The target is a bacterial thioredoxin domain-containing protein. Its family shares the thioredoxin fold, a compact arrangement of sheet and helices often found in proteins that handle disulfide bonds. The sequence used here may be only one domain of the full protein.

Target sequence: MKYLILILIPLLSFSQQDVPEEYWITDSEFEKAINSNEAFGDDNTKPVVVEFWAKFNETNCFADWDKLEDVVYYRIDIAKAPIAKKKYRVRMAPTLIVFKDGVKEVVFKAGLDLLLPADLNEIQESINEINNASKF

The site is made mostly of loops, with one helix residue, Lys85, at its edge. Phe56, Ile78, Ala79, Met92, Leu112 and Leu114 give it a greasy character. Around them sit charged groups: Lys55, Lys85 and Arg91 are positive, and Asp113 is negative. A good partner therefore has to offer both nonpolar surface and well-placed charge.

The binder is a nanobody, a single antibody domain that reaches its target mainly through three loops, CDR1, CDR2 and CDR3. Residues are numbered sequentially along each chain.

Starting binder: QVQLVESGGGLVQAGGSLRLSCVVSGSISSIYYAGWYRQAPGKQRELVAAILDDGSTKYVDSVKGRFTISKDNAKKTVYLQMNSLKPEDTADYFCNLVDESNLYEAVWGQGTQVTVSS

In silico complex, binder last:
Amino acid sequence: MKYLILILIPLLSFSQQDVPEEYWITDSEFEKAINSNEAFGDDNTKPVVVEFWAKFNETNCFADWDKLEDVVYYRIDIAKAPIAKKKYRVRMAPTLIVFKDGVKEVVFKAGLDLLLPADLNEIQESINEINNASKF
Amino acid sequence: QVQLVESGGGLVQAGGSLRLSCVVSGSISSIYYAGWYRQAPGKQRELVAAILDDGSTKYVDSVKGRFTISKDNAKKTVYLQMNSLKPEDTADYFCNLVDESNLYEAVWGQGTQVTVSS
């Protein structure tokens, strides 16, 4: 037990920060990415979640990105995304925005304590609600 | 490169006031995020107050109405005005700052001790 605390600090810094390169988007790719149309049954498109990320707060990033279902996930570096940051009024990282057909549907943003106030279940439930609404 | 120097701590009687300062040593463009944190002996560091570039603020409930965070971009300084101090406010107080032009790193100061006697 005592030795686990000493090991966790370095491993958490490296392993939980990595998102494969294909999930990163640039500022210029942002508008195309939120309008991507991946089929989802009955020609319904999946929503797109974009995590606005920052290096200074990377230890508090959304670590469960790979556990989201029925959604397309991207990450964007807020320091390199002035256009998207301004358009969607993003002032804190992490901030997750869920889009449906290019329209902002819900926002989850870190507070001034630097912590994201929603967990995987809350974010997934919002995705499910968006998907259910679009079936009708 | 960029360093933070806290000052203004000390010994004060309950009900008294202190003003903490956090001065940037080095060059920044503007203060994007600043926070005052505190750590009492044997406890984890906790947020006390924070201010974002748009002026929005947050305070831990135990200090609301007594503490005020502010910033001065021209002086590259962050302040914490602490009024109506209580013995429970006794801690090391640390400044945390992120420069608008460098969102890759949060900088921490070395801290300043505040001791509130009953």

In the starting model, Tyr32 and Tyr33 of CDR1 lie against the target's Phe56 and Leu112/Leu114 respectively. In CDR2, Asp53 and Asp54 form salt bridges with the target's Arg91, and Lys58 forms one with its Asp113. In CDR3, Leu103 pairs backbone to backbone with the target's Phe56. All the structures and all the verdicts on binding below are computed; none has been measured in a laboratory.

The first candidate carries the mutation tyrosine 33 to phenylalanine, in CDR1. It is predicted to weaken binding greatly, so the starting binder remains the working design. Tyr33 makes a side-chain hydrogen bond to the backbone of the target's Leu112 and packs against Leu112 and Leu114. With phenylalanine, the model no longer places this residue confidently. The mutation removes only a hydroxyl group, so the lost polar contact is a likely reason.

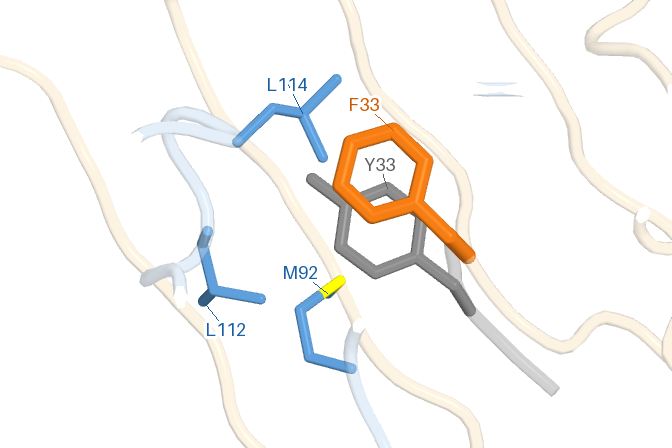
Close-up of tyrosine 33 to phenylalanine, with the old side chain in gray, the new one in orange and the target's Met92, Leu112 and Leu114 in blue. Dashes in these pictures mark polar contacts in a single prediction; only those that persist from model to model count as bonds in the text.

The next candidate changes leucine 103 to methionine, in CDR3. The predicted effect is positive, and methionine 103 joins the working design. Leu103 touches the target's Ala79 and pairs through its backbone with Phe56; Met103 keeps Ala79 and adds Lys80, though that pairing is now absent at this position. Nearby, Lys58 swaps its salt bridge with the target's Asp113 for simple packing, Tyr104 moves from Lys55 to Ile78, and Glu105 picks up Lys55. Methionine's longer, nonpolar side chain may suit this surface better.

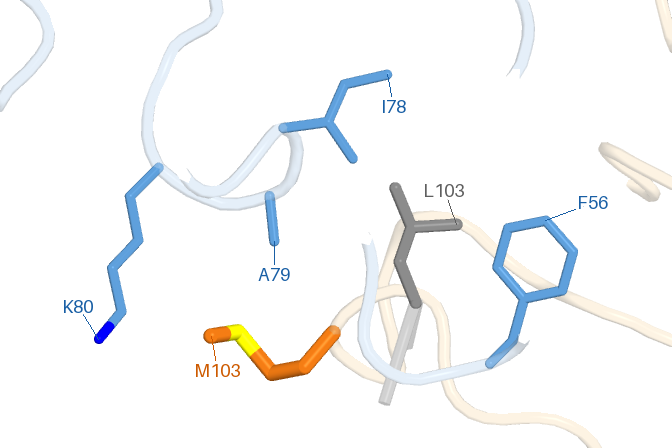
Close-up of leucine 103 to methionine, with the target's Phe56, Ile78, Ala79 and Lys80.

One residue along in CDR3, tyrosine 104 to leucine gives a candidate that ranks lower, and the mutation is dropped. In the working design, Tyr104 pairs through its backbone with the target's Phe56 and packs against Phe56, Ile78 and Ala79. Leu104 keeps only Ala79, and Met103 loses its contact with Lys80. The smaller side chain, without an aromatic ring, probably covers less of the surface.

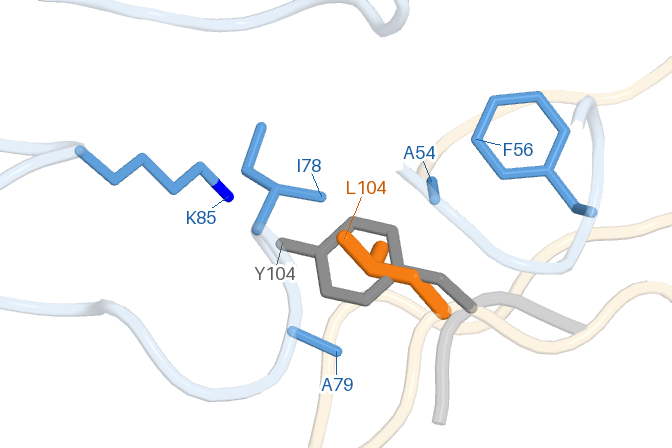
Close-up of tyrosine 104 to leucine, with the target's Ala54, Phe56, Ile78, Ala79 and Lys85.

The same position is then changed from tyrosine 104 to aspartate. This candidate is predicted to strengthen binding, and aspartate 104 is carried forward. Asp104 gives up all of tyrosine's contacts and lies against the target's Lys55 instead. Met103 takes over the backbone pairing with Phe56 and packs on that residue too, while the contacts of Lys58 with Asp113, Met103 with Lys80 and Glu105 with Lys55 disappear. A negative side chain beside a positive lysine is a plausible source of the gain.

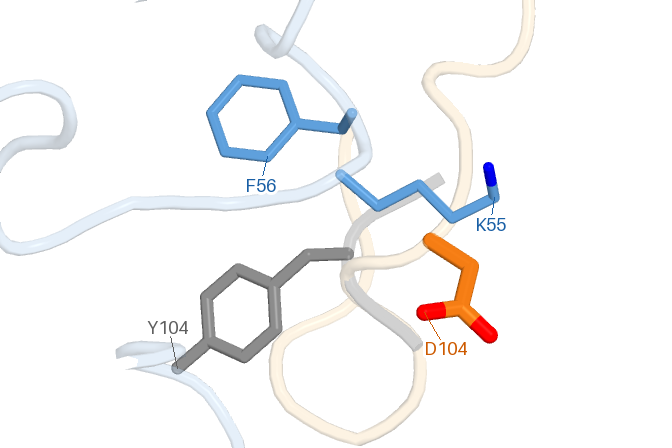
Close-up of tyrosine 104 to aspartate, with the old binder laid onto the new pose and the target's Lys55 and Phe56 drawn.

Another candidate takes methionine 103 to valine, in CDR3. Its predicted affinity is much lower, and methionine stays. Met103 holds the target's Phe56 by both backbone pairing and side-chain packing, and with valine the model loses confidence in how this residue sits. Valine is also nonpolar but shorter, so reach, rather than greasiness alone, seems to matter.

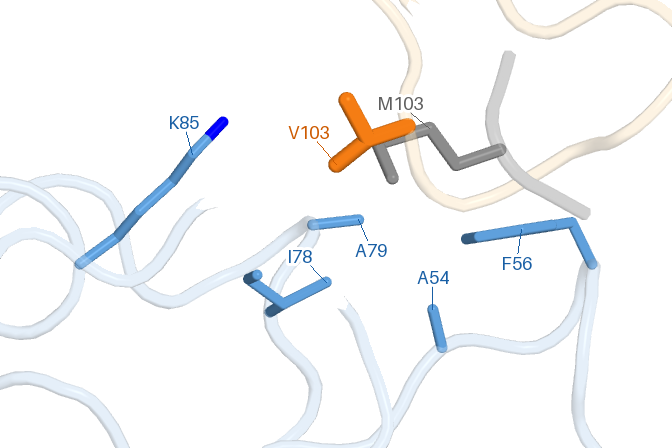
Close-up of methionine 103 to valine, with the target's Ala54, Phe56, Ile78, Ala79 and Lys85.

Back in CDR1, tyrosine 33 to glutamate yields a candidate with a strongly negative predicted effect, and the working design is unchanged. Tyr33 still bonds to the backbone of the target's Leu112 and packs on Leu112 and Leu114, whereas Glu33 has no reliable placement. A charged side chain without a ring is a poor match for two leucines.

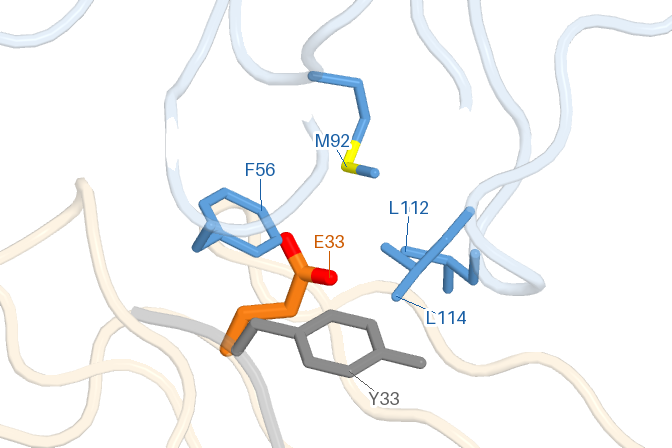
Close-up of tyrosine 33 to glutamate, with the variant laid onto the earlier pose and the target's Phe56, Met92, Leu112 and Leu114 drawn.

Two neighboring CDR3 mutations come together next: methionine 103 to phenylalanine and aspartate 104 to glycine. The pair is expected to reduce affinity, so neither is kept. Phe103 packs on the target's Phe56, Ile78 and Ala79, and Gly104 takes over the backbone pairing with Phe56, but the contact with Lys55 is gone. The whole pose shifts: Lys58 and Ala106 gain contacts with Asp113 and Phe56, while Tyr32 loses Phe56. This candidate alone cannot say which mutation is responsible.

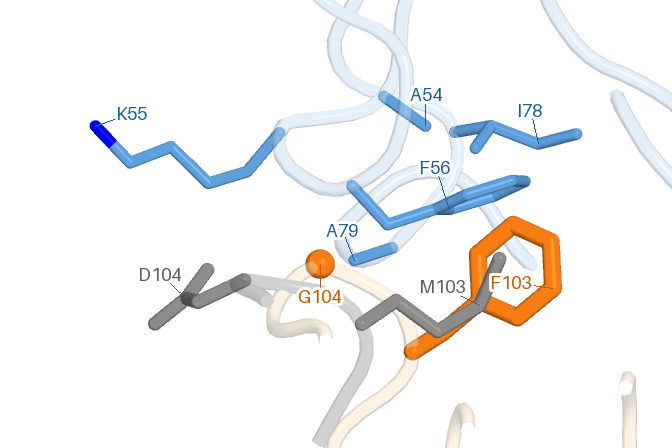
Close-up of methionine 103 to phenylalanine and aspartate 104 to glycine, with the target's Ala54, Lys55, Phe56, Ile78 and Ala79.

In CDR2, lysine 58 to aspartate reverses a charge. The candidate ranks higher by prediction, and aspartate 58 enters the working design. The contacts do not explain why: both side chains pack on the target's Leu112, and neither shows a salt bridge here. With the negative Asp113 close by, simple charge matching would not have suggested this result.

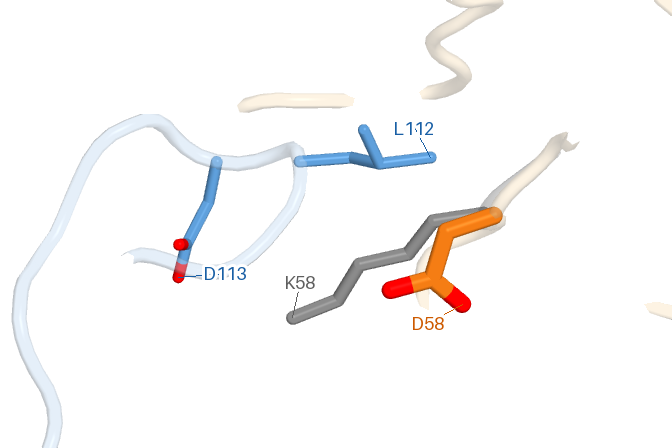
Close-up of lysine 58 to aspartate, with the target's Leu112 and Asp113.

Tyrosine 33 to phenylalanine is tried again, now on the updated background. Binding is again predicted to be far weaker, and tyrosine remains. This time the residue can be placed: Phe33 still packs on the target's Leu114, but both the hydrogen bond and the packing at Leu112 are missing. That fits the idea that a purely nonpolar ring is not enough here.

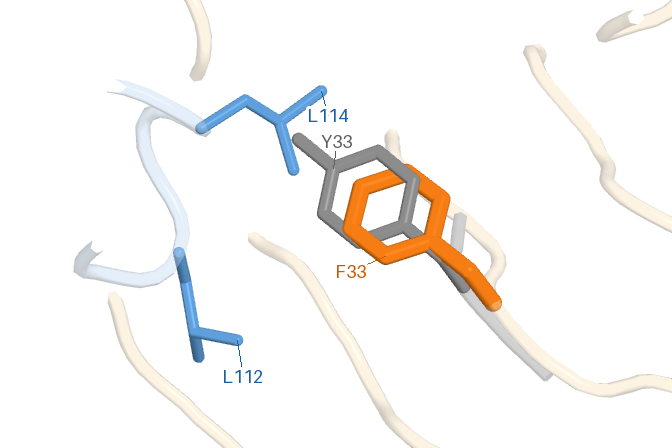
Close-up of tyrosine 33 to phenylalanine in the updated design, with the target's Leu112 and Leu114.

The following candidate joins leucine 52 to phenylalanine, in CDR2, with methionine 103 to leucine, in CDR3. The predicted loss is large, and both are discarded. Leu52 had packed on the target's Arg91, Met92 and Leu112, and Met103 had held Phe56 and Ala79; neither replacement is confidently positioned. The bulkier ring at 52 may fit badly, but the two effects cannot be separated.

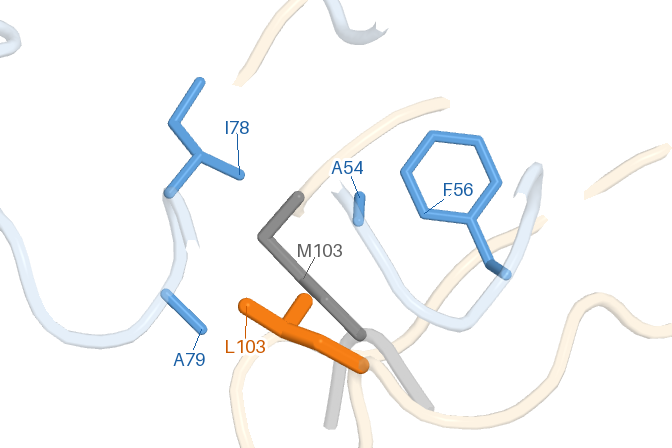
Close-up of methionine 103 to leucine, with the target's Ala54, Phe56, Ile78 and Ala79.

Another pair combines leucine 52 to isoleucine, in CDR2, with alanine 106 to phenylalanine, in CDR3. Together they are predicted to enhance affinity, and both are carried forward. Ile52 keeps the target's Arg91 and Leu112 but drops Met92. Phe106 packs on Phe56 and Leu114, where Ala106 had only a faint contact with Phe56. The added aromatic surface is a reasonable explanation, though the pair is never split.

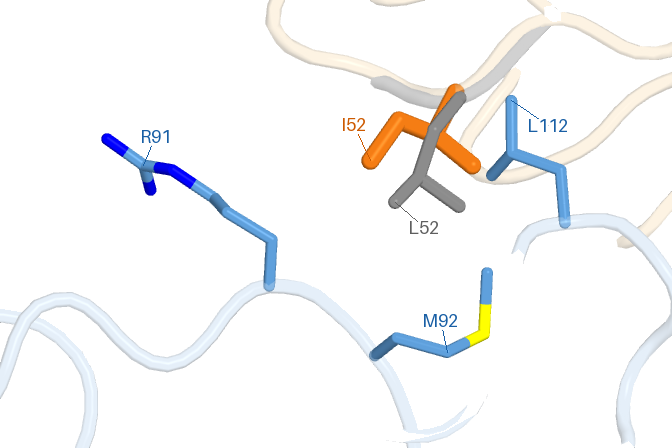
Close-up of leucine 52 to isoleucine, with the old binder laid onto the new pose and the target's Arg91, Met92 and Leu112 drawn.

Aspartate 104 to glycine, in CDR3, is now examined by itself. The candidate is predicted to bind less well, and aspartate stays. Asp104 packs on the target's Lys55; Gly104 has only marginal contact with Lys55 and Phe56. Glycine offers neither a side chain nor a charge to meet the lysine.

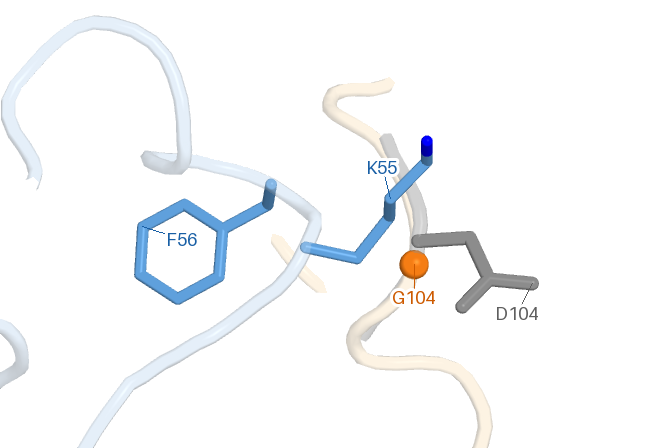
Close-up of aspartate 104 to glycine, with the target's Lys55 and Phe56.

Aspartate 53 to glutamate, in CDR2, lengthens an acidic side chain. The predicted effect is neutral, and the working design keeps aspartate. Either residue forms a salt bridge with the target's Lys85, so the shared negative charge probably matters more than the length.

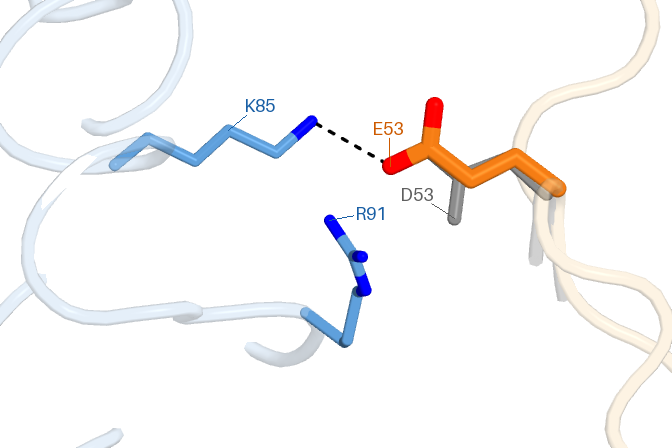
Close-up of aspartate 53 to glutamate, with the target's Lys85 and Arg91.

Next, tyrosine 32 to lysine, in CDR1, is paired with isoleucine 52 to leucine, in CDR2. The candidate ranks far lower by prediction, and neither mutation is kept. Tyr32 packs on the target's Phe56 and bonds to the backbone of Arg91, while Ile52 packs on Arg91 and Leu112; both replacements lack a dependable position. A positive lysine near Arg91 and Lys85 looks unfavorable, but the pairing leaves its share of the loss unknown.

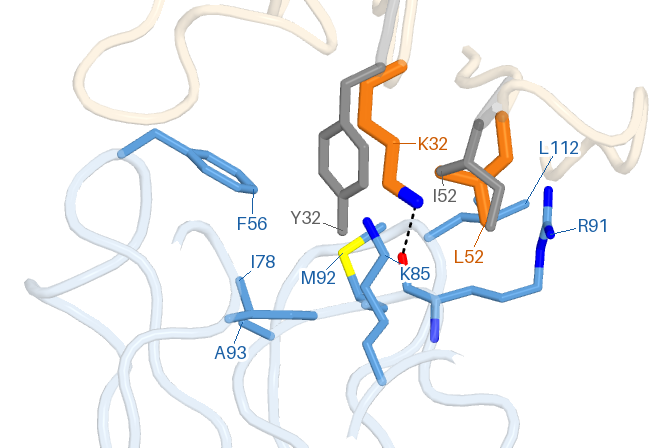
Close-up of tyrosine 32 to lysine and isoleucine 52 to leucine, with the target's Phe56, Ile78, Lys85, Arg91, Met92, Ala93 and Leu112.

Serine 56 to leucine, also in CDR2, gives a candidate predicted to weaken binding, and serine remains. Ser56 scarcely meets the target's Leu112, while Leu56 packs on it. The contact gained does not explain the loss, a reminder that more contact is not always better.

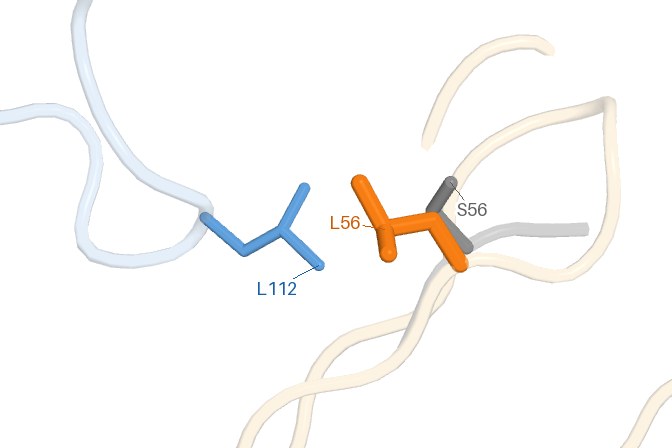
Close-up of serine 56 to leucine, with the target's Leu112.

With tyrosine 32 to phenylalanine, in CDR1, the predicted effect is positive, and phenylalanine 32 enters the working design. Tyr32 packs on the target's Phe56 and bonds to the backbone of Arg91. Phe32 gives up that bond but packs on Phe56, Ile78, Lys85, Arg91 and Met92. Here broader nonpolar contact seems to outweigh the lost hydroxyl.

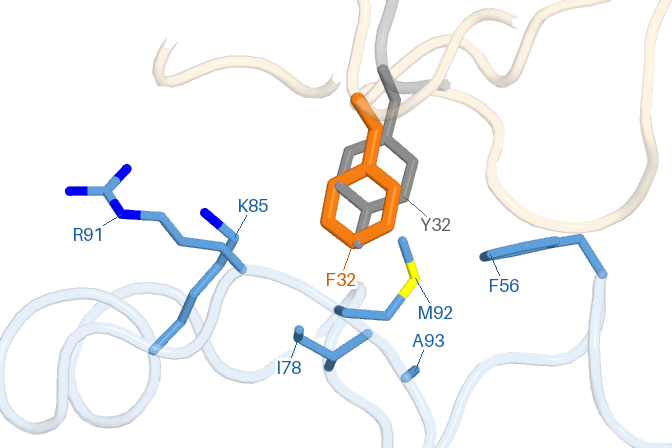
Close-up of tyrosine 32 to phenylalanine, with the target's Phe56, Ile78, Lys85, Arg91, Met92 and Ala93.

This last working design is the best overall, and it is predicted to bind far better than the starting binder. It carries phenylalanine 32, isoleucine 52, aspartate 58, methionine 103, aspartate 104 and phenylalanine 106.

Final binder: QVQLVESGGGLVQAGGSLRLSCVVSGSISSIFYAGWYRQAPGKQRELVAAIIDDGSTDYVDSVKGRFTISKDNAKKTVYLQMNSLKPEDTADYFCNLVDESNMDEFVWGQGTQVTVSS

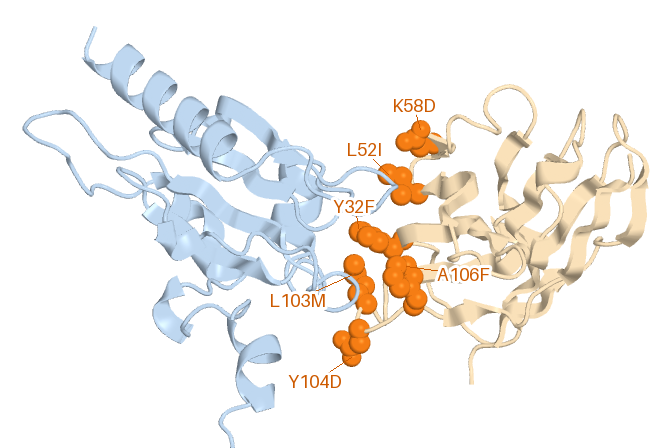
The whole final complex, with the target in pale blue, the binder in pale orange and the side chains that differ from the start as orange spheres.

What, then, does this target want from a binder? The predictions favor nonpolar side chains around the target's Phe56, framed by acidic ones facing its lysines and Arg91. At position 32, phenylalanine is preferred to tyrosine; lysine fails, but only in a pair. Position 33 calls for tyrosine, since phenylalanine and glutamate both fare far worse. Its hydrogen bond to Leu112 is a likely reason but not a settled one, because the final model no longer shows that bond, only packing on Met92 and Leu114.

Position 103 favors methionine: leucine is weaker in the starting background and valine much weaker, while phenylalanine is tried only alongside another change. Position 104 favors aspartate beside Lys55, over tyrosine, leucine or glycine. Position 53 needs an acid, and aspartate and glutamate serve equally well. Asp54 and Glu100 also form salt bridges in the final model, with Arg91 and Lys85 respectively, though neither is tested by mutation.

Other lessons are looser. Isoleucine 52 and phenylalanine 106 help as a pair, with the credit undivided. Aspartate at 58 is favored over lysine, and serine at 56 over leucine, for reasons the contacts do not reveal. The predictions advise against trading away tyrosine 33, shortening methionine 103, removing the charge at 104, or adding greasy bulk at 56 merely to gain contact.